# Reading a nanobody interface, one round at a time

The target is UPF0102 protein E7326_03090 from Clostridia.

Target sequence: MSGSDIVRVGLLGEMIALAALRRKGMKLVCRRYRGGSGEIDLVMQDGKTLVFTEVKYRPMGRVGDGLHAVMQDKRRRLRSAAAHYLAAHPGQLADVRFDCVEVTRAGIRHVKNAF

Starting nanobody, numbered sequentially along the chain: QVQLVESGGGLVQAGASLRLSCAASGSGVSSNTVLSGWYRQAPGKQRELVAAIDAKLDVINYADSVKGRFTISRDRAKNMVYLQMNSLKPEDTAVYYCNFRLRRGGEISDSWGQGTQVTVSS

Co-folded model of the target and the binder:
Amino acid sequence: MSGSDIVRVGLLGEMIALAALRRKGMKLVCRRYRGGSGEIDLVMQDGKTLVFTEVKYRPMGRVGDGLHAVMQDKRRRLRSAAAHYLAAHPGQLADVRFDCVEVTRAGIRHVKNAF
Amino acid sequence: QVQLVESGGGLVQAGASLRLSCAASGSGVSSNTVLSGWYRQAPGKQRELVAAIDAKLDVINYADSVKGRFTISRDRAKNMVYLQMNSLKPEDTAVYYCNFRLRRGGEISDSWGQGTQVTVSS
Repeated sequence: MSGSDIVRVGLLGEMIALAALRRKGMKLVCRRYRGGSGEIDLVMQDGKTLVFTEVKYRPMGRVGDGLHAVMQDKRRRLRSAAAHYLAAHPGQLADVRFDCVEVTRAGIRHVKNAF
Repeated sequence: QVQLVESGGGLVQAGASLRLSCAASGSGVSSNTVLSGWYRQAPGKQRELVAAIDAKLDVINYADSVKGRFTISRDRAKNMVYLQMNSLKPEDTAVYYCNFRLRRGGEISDSWGQGTQVTVSS
């Protein structure tokens, strides 16, 4: 497996997550938004709610391998990028939510208000 | 309704400092403000973010062009937001607007000031 295969798998995870969210009626606003101290994988619109979405591709991950510390840092960076998005788009008046989509070989898990 | 009054603009030389103030008044400003910030618009350009405080996410953001020179702050007791502008450059010349974003029940709204002119001469 080359480095290009690893990158291709990561892009596939995001594509799968996007497709799943679109089937639930959510609309894509943008991908890979960078701002503040972080990046947002998917910015989605769910009705009147703007949803900042983290995509996790975990085919080989272990339960309990320090996820709490990683999630707290990721949460901080995600909030920083979301705040930047909201400030940069003042005409976009919406409630906000932070979701996580986990993509595994077994399927897709969409967790609302994960952060 | 929320009313915003900006002050502190003017004509200054490059390298000088200015402090902008924005006083917000009206029902629910203290308890319902989720974002407050400063934006600017130069002639022929679109309004752009300068600095913002997101009270809900507890984050402060600055435009890259002002980082390290400008500082935003808020006095919640007085419903004031300030922009300390140091090391001013001619490129900072613009009309500066303050914004307060409020969430009341399920509705979110923006309130904008009338703007205060900042002119930086070389």

Nothing here is measured in a lab: every structure and every effect is a computed prediction.

## CDR3 and CDR2

Round 1. In the binder's CDR3, R103 forms a salt bridge with target D95, and I108 lies against target L93, A94 and D95. How would binding shift with R103K+I108T?

Prediction: It would probably strengthen, and this becomes the working design. K103 keeps the salt bridge, while T108 hydrogen bonds to the target's Q92 backbone. Binder D110 gains contacts with target P90 and G91 as binder R101 lets go of P90 and L93. Polar groups may suit this loop's exposed backbone.

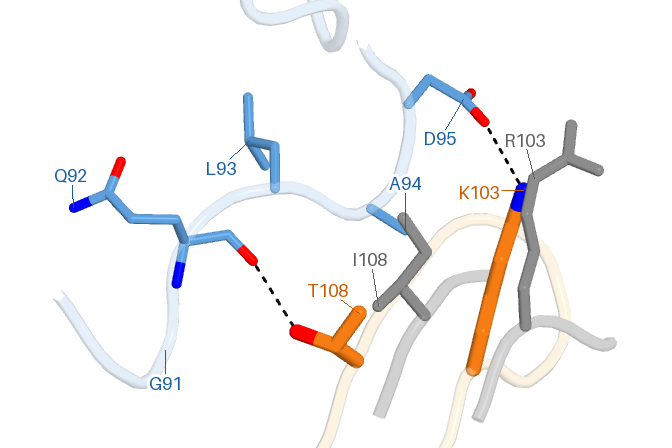
R103K+I108T beside target Q92, L93 and D95, with old side chains gray, new ones orange and target residues blue. The close-ups each come from a single predicted structure, whose polar contacts are dashed; the description keeps to bonds found in a majority of the models.

Round 2. CDR2's D54 touches target A83, while CDR3's D110 meets target P90 and the G91 backbone. Is binding better after D54F+D110E, or not?

Prediction: Not. It is expected to be far worse, with no reliable complex, so the variant is dropped. Phenylalanine may crowd the target helix, or the longer glutamate may misplace a hydrogen bond.

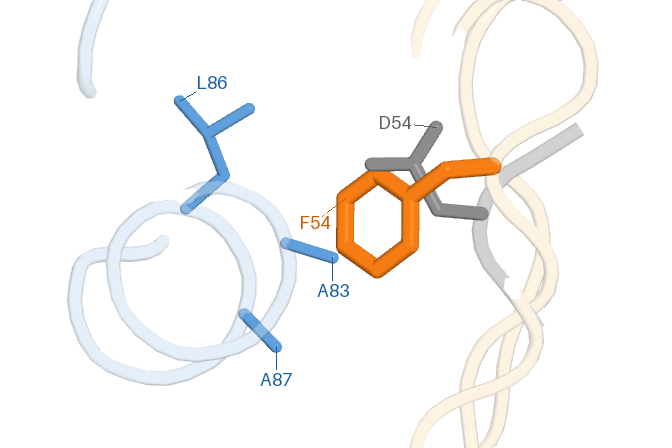
D54F near target A83, L86 and A87.

Round 3. In CDR2, D54 touches target A83, L57 meets target A82, A83 and F98, and N61 contacts target H84 and the S80 backbone. Would D54H+L57W+N61L bind more weakly than the working design, or more strongly?

Prediction: More strongly, most likely, and all three mutations carry forward. W57 keeps leucine's partners and adds target R79, L86 and V96. H54 stays on target A83, and L61 rests on A83 and H84. Tryptophan's broad ring plausibly covers more hydrophobic surface, though its contribution is not isolated.

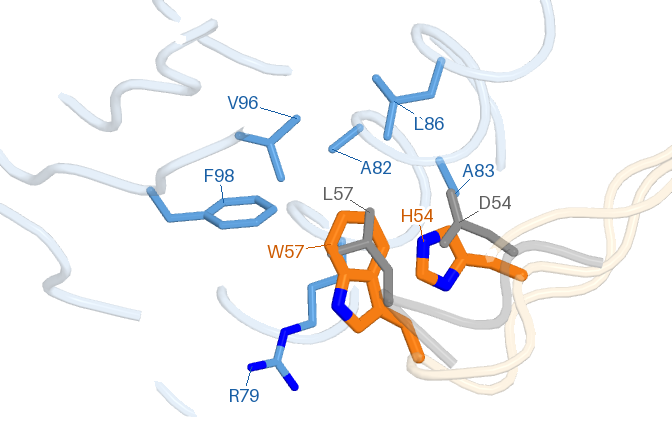
L57W+D54H with target R79, A83, L86, V96 and F98.

## Across the target's helix and loop

Round 4. CDR1's L35 rests on target L86 and A87, binder L61 on target A83 and H84, and binder D110 on target L93. Judge L35F+L61G+D110W: does binding drop?

Prediction: Yes, it is predicted to drop sharply. No dependable pose emerges, and the working design stays. Glycine removes a side chain from the helix contact, and the larger rings may not fit.

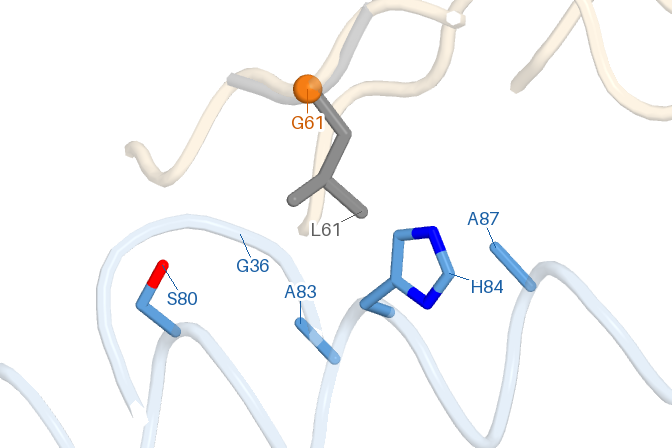
L61G overlaid on the earlier pose, near target S80, A83 and H84.

Round 5. CDR2's V59 touches target S80 and A83. In CDR3, R101 hydrogen bonds to the target's L86 backbone and K103 pairs with target D95. Would V59H+R101Y+K103Y leave the nanobody binding any differently?

Prediction: Yes, probably far more weakly, so it is discarded. The model cannot place the binder with confidence. Two flexible, charged side chains become rigid rings and a compact valine grows, any of which could spoil the fit.

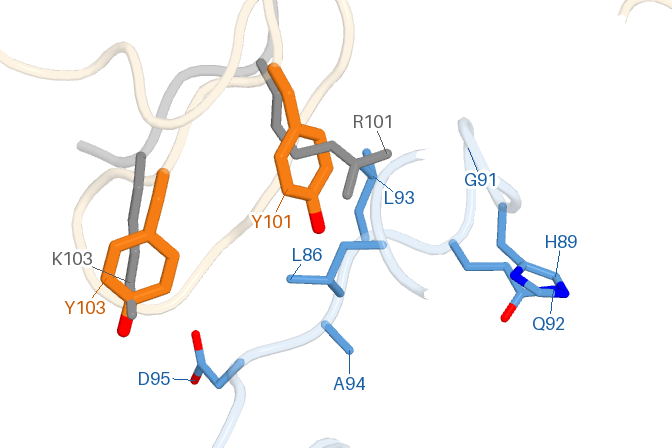
R101Y+K103Y overlaid on the earlier pose, near target L86, L93 and D95.

Round 6. Binder A52 grazes target A87, K103 pairs with target D95, and T108 touches target L93. Would A52P+K103E+T108N hurt how the binder sticks?

Prediction: No, likely no real effect, and the working design is unchanged. P52 settles on target A87, and N108 bonds to the target's L93 backbone. E103 touches target A94 but brings a like charge close to D95. Either the new contacts compensate or the salt bridge matters less than it appears to.

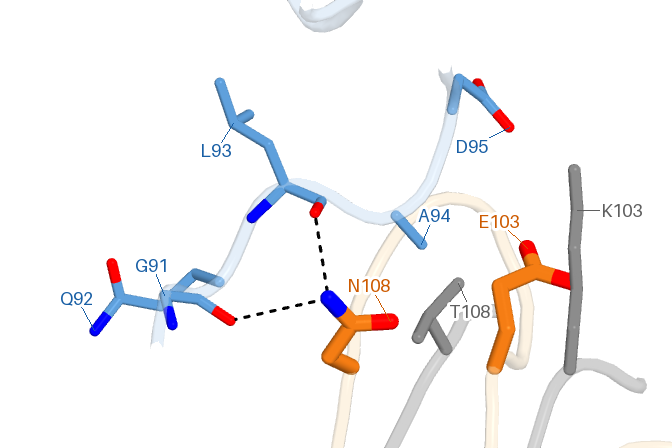
T108N+K103E beside target L93, A94 and D95.

Round 7. Binder A52 sits at the edge of target A87, and L61 covers target A83 and H84. How would binding shift with A52K+L61E?

Prediction: It would likely weaken greatly, leaving no credible pose, and the variant is dropped. Both mutations put long, charged side chains beside an alanine-rich helix face, where shedding their water is probably costly.

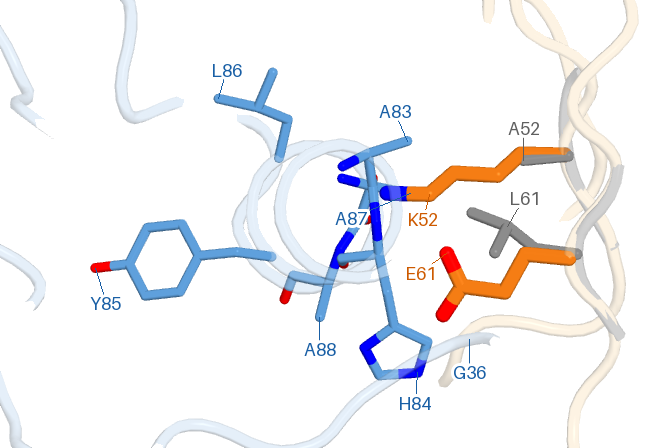
L61E+A52K overlaid on the earlier pose, near target A83, H84 and A87.

Round 8. Binder L35 contacts target L86 and A87, T108 touches target L93, and neighboring S109 just brushes it. Is binding better after L35P+T108I+S109D, or not?

Prediction: Not. It is modelled as far worse, without a trustworthy complex, and is set aside. The starting design accommodates I108, so proline distorting CDR1 or the added negative charge seems a likelier cause.

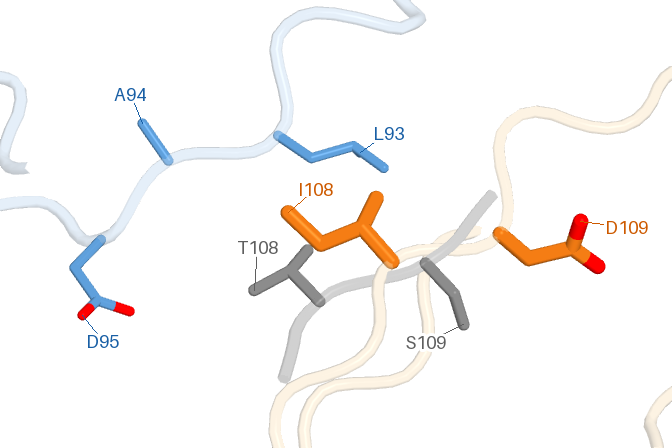
T108I+S109D overlaid on the earlier pose, near target L93, A94 and D95.

Round 9. Binder W57 spans target R79, A82, A83, L86, V96 and F98. L61 rests on target A83 and H84, and T108 on target L93. Would W57L+L61N+T108Y bind more weakly, or more strongly?

Prediction: Much more weakly, most likely, so the working design stands. No reliable pose forms. L57 and N61 both occur in the starting design, which casts suspicion on the bulky Y108, although shrinking W57 may also cost packing.

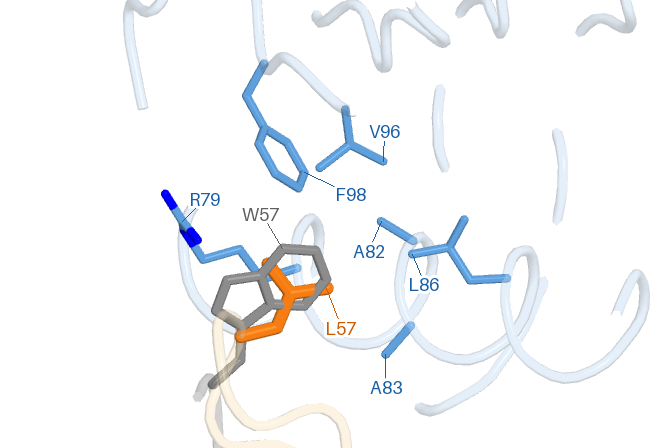
W57L with target R79, A82, L86, V96 and F98.

Round 10. Binder L35 lies on target L86 and A87, and T108 on target L93. Judge L35V+T108D: does binding drop?

Prediction: Yes, a steep drop is expected, with no convincing complex, and neither mutation is kept. Valine may fall short of the helix, while aspartate may be repelled by nearby target D95.

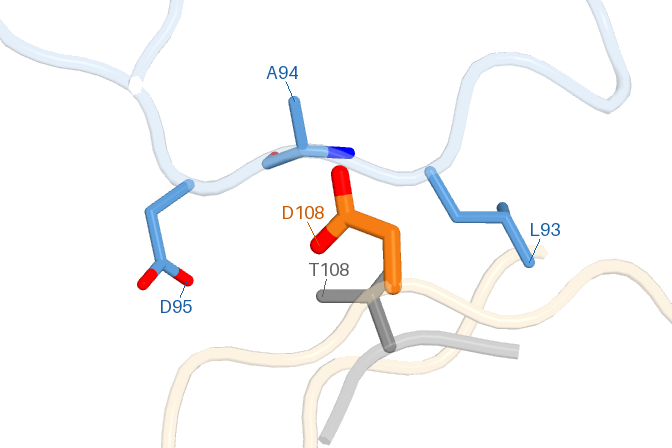
T108D overlaid on the earlier pose, near target L93, A94 and D95.

## Along the CDR3 edge

Round 11. Binder K103 forms a salt bridge with target D95, and S109 lightly touches target L93. Would K103Y+S109N change binding?

Prediction: Yes, it should be far weaker, and the variant is discarded. Y103 contacts target A94 and its backbone, while N109 finds no stable partner. The binder shifts, and its framework residues Y39 and W112 lose packing on target P90. Since round 6 tolerates losing the salt bridge, this displacement may be the bigger problem.

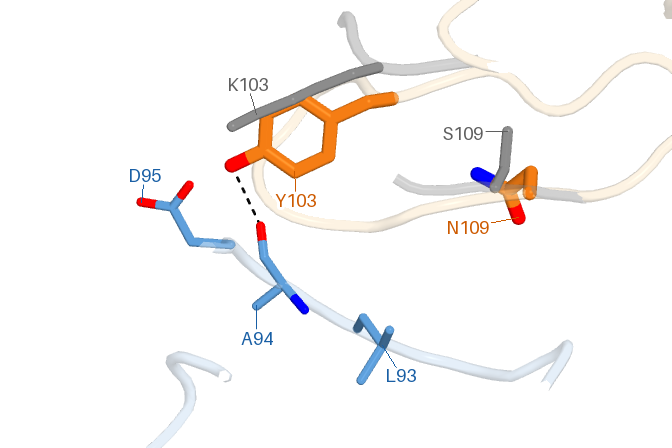
K103Y+S109N beside target L93, A94 and D95.

Round 12. Binder R101 bonds to the target's L86 backbone, and D110 touches target L93. Would R101F+D110W hurt how the binder sticks?

Prediction: No, likely no real effect, so the working design stays. F101 only skims target Q92 and A94, but W110 lies against target L86, P90 and G91 and bonds to the Q92 backbone. Tryptophan may fill space that arginine vacates, which could explain why it fares differently in round 4.

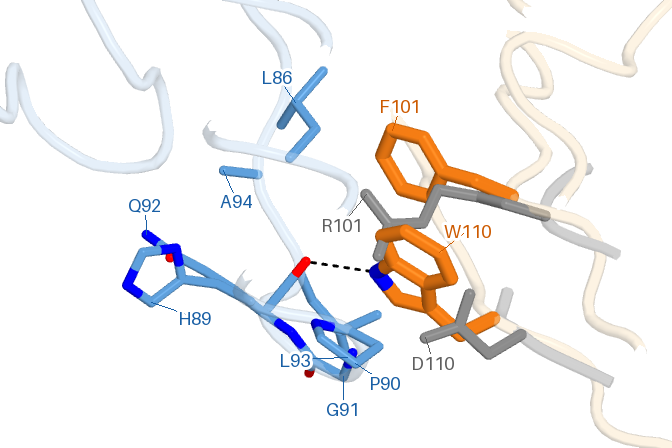
D110W+R101F with target L86, P90, G91 and Q92.

Round 13. CDR1's S36 has no lasting target contact, and CDR2's L61 rests on target A83 and H84. How would binding shift with S36L+L61N?

Prediction: It would probably strengthen, making this the new working design. N61 hydrogen bonds to the target's S80 backbone and still touches H84, perhaps anchoring CDR2 more precisely. L36 makes no stable target contact either, so the contacts do not explain any part it plays.

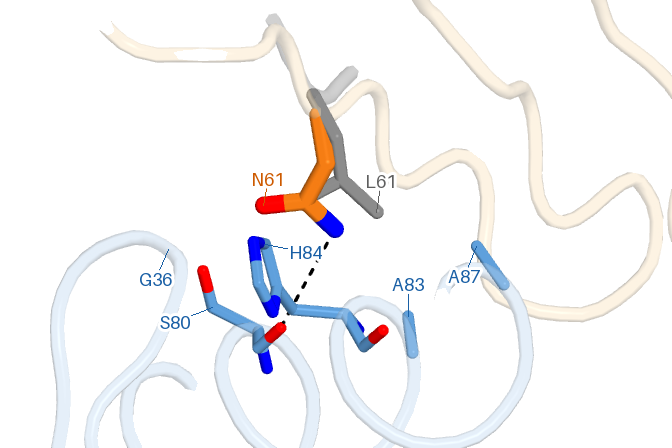
L61N near target S80, A83 and H84.

Round 14. Binder T108 now hydrogen bonds to target Q92, and D110 to the target's G91 backbone. Is binding better after T108R+D110G, or not?

Prediction: Not better; it is expected to be unchanged, and the variant is not adopted. Neither new residue holds a lasting target contact. The lost bonds may be worth little because water can replace them.

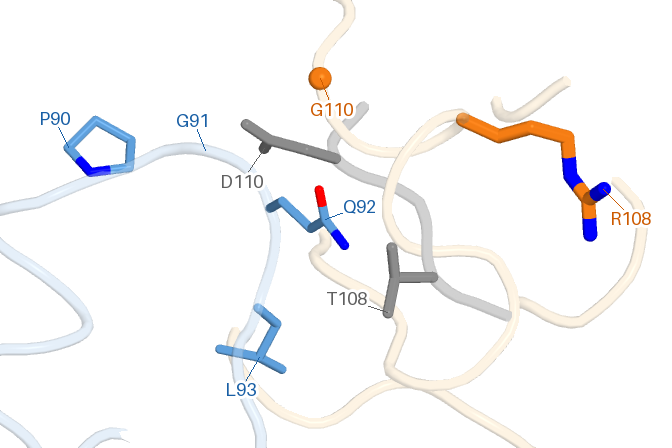
D110G+T108R beside target P90, G91 and Q92.

Round 15. Binder R101 now bonds to the backbone of target L86, H89 and G91 and touches L93, while T108 bonds to target Q92. Would R101M+T108E bind more weakly, or more strongly?

Prediction: Far more weakly, most likely, with no dependable pose, so it is dropped. Methionine cannot donate arginine's hydrogen bonds, and nothing like W110 is present to compensate. Glutamate also adds negative charge to a loop that carries target D95.

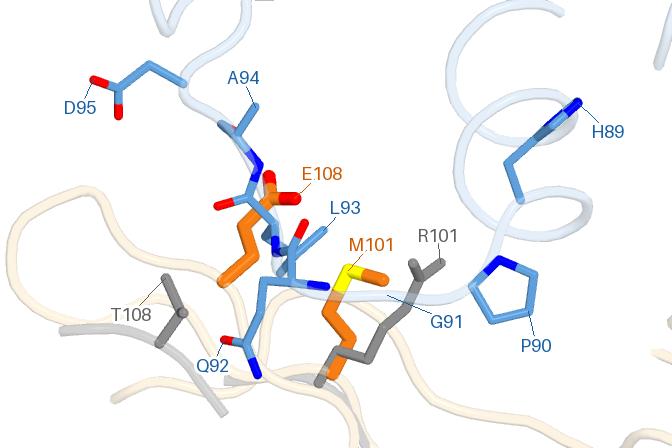
R101M+T108E overlaid on the earlier pose, near target H89, G91, Q92 and D95.

## The helix face and its neighbors

Round 16. Binder N61 contacts target H84 and the S80 backbone. In CDR3, L102 grazes target L93, and the S109 backbone bonds to target Q92. Judge N61D+L102V+S109K: does binding drop?

Prediction: Yes, it is predicted to fall a long way, and the working design stays. D61 bonds to target H84 instead of S80, while V102 and K109 lose touch with the target. Aspartate lacks asparagine's hydrogen bond donor, and CDR3 may also loosen, as binder R101 loses its bond to target H89.

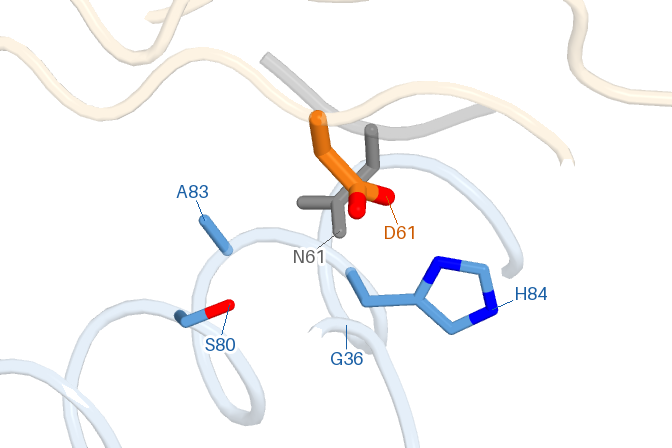
N61D near target S80, A83 and H84.

Round 17. Binder L35 touches target L86, and W57 covers the target patch that includes A82, L86, V96 and F98. Would L35Y+W57V change binding?

Prediction: Yes, it should be much weaker, with no credible complex, and neither mutation is kept. Valine probably leaves much of the patch uncovered, and tyrosine may be too large at position 35.

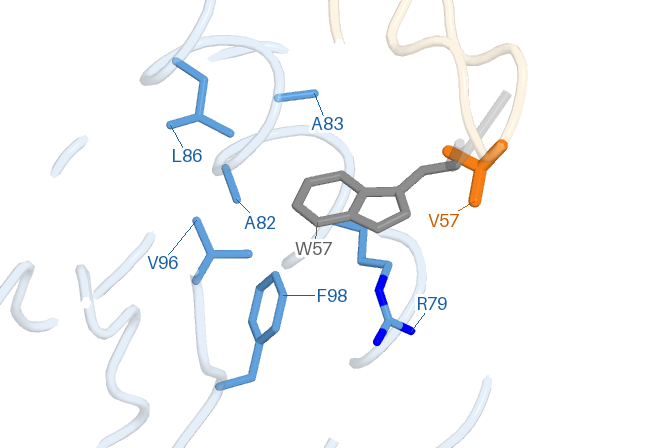
W57V overlaid on the earlier pose, near target A82, L86, V96 and F98.

Round 18. Binder N61 bonds to the target's S80 backbone, R101 to the backbone of target L86, H89 and G91, and S109 to target Q92. Would N61H+R101P+S109R hurt how the binder sticks?

Prediction: Yes, it is predicted to hurt badly, and the variant is dropped without a reliable pose. Proline removes arginine's hydrogen bonds and could bend CDR3, while the other two mutations add bulk.

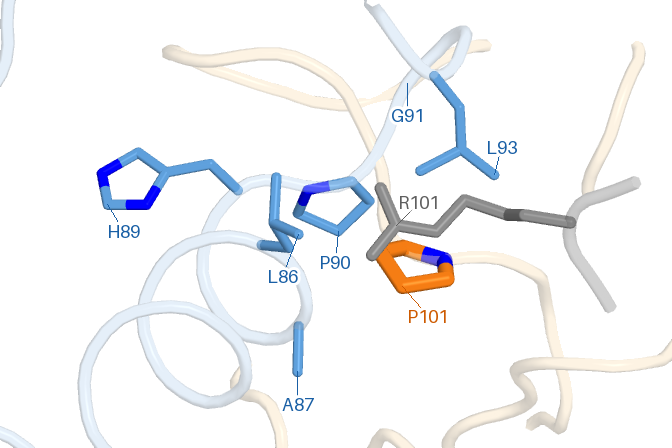
R101P overlaid on the earlier pose, near target L86, H89 and G91.

## What the target wants

The best design comes from round 13 and is predicted to bind far better than the start. It carries S36L+D54H+L57W+R103K+I108T, with position 61 back at asparagine.

Final sequence: QVQLVESGGGLVQAGASLRLSCAASGSGVSSNTVLLGWYRQAPGKQRELVAAIHAKWDVINYADSVKGRFTISRDRAKNMVYLQMNSLKPEDTAVYYCNFRLKRGGETSDSWGQGTQVTVSS

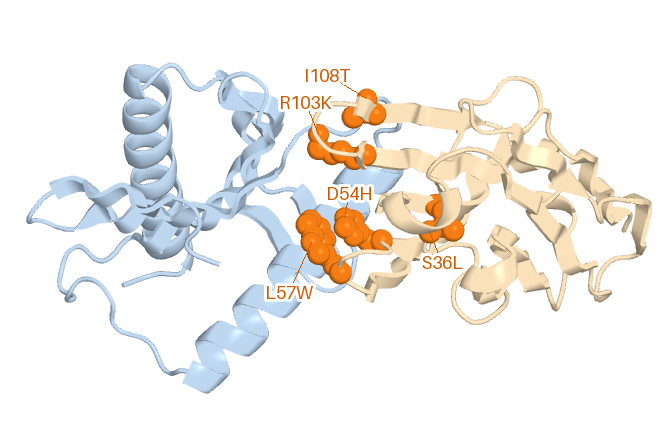
The final complex, with the target pale blue, the binder pale orange and side chains that differ from the start as orange spheres.

On the target helix, the predictions favor a large aromatic residue at binder position 57, reaching across to target V96 and F98. Around it they favor H54 and V59 on target A83, L35 on target L86, and N61 bonded to the target's S80 backbone. Framework residues Y39, L49 and W112 together hold target A87 and P90.

Along the target loop, they favor hydrogen bond donors: R101 for the backbone, K103 near D95 and a small polar residue at 108. This edge allows some trades, including the loss of individual bonds and F101 paired with W110.

Because the mutations come in groups, the warnings are tentative. The predictions argue against replacing binder L35 or S109, shrinking W57, placing charges at 52 or 61, putting acids at 108 or tyrosine at 103, and removing R101 without a compensating contact.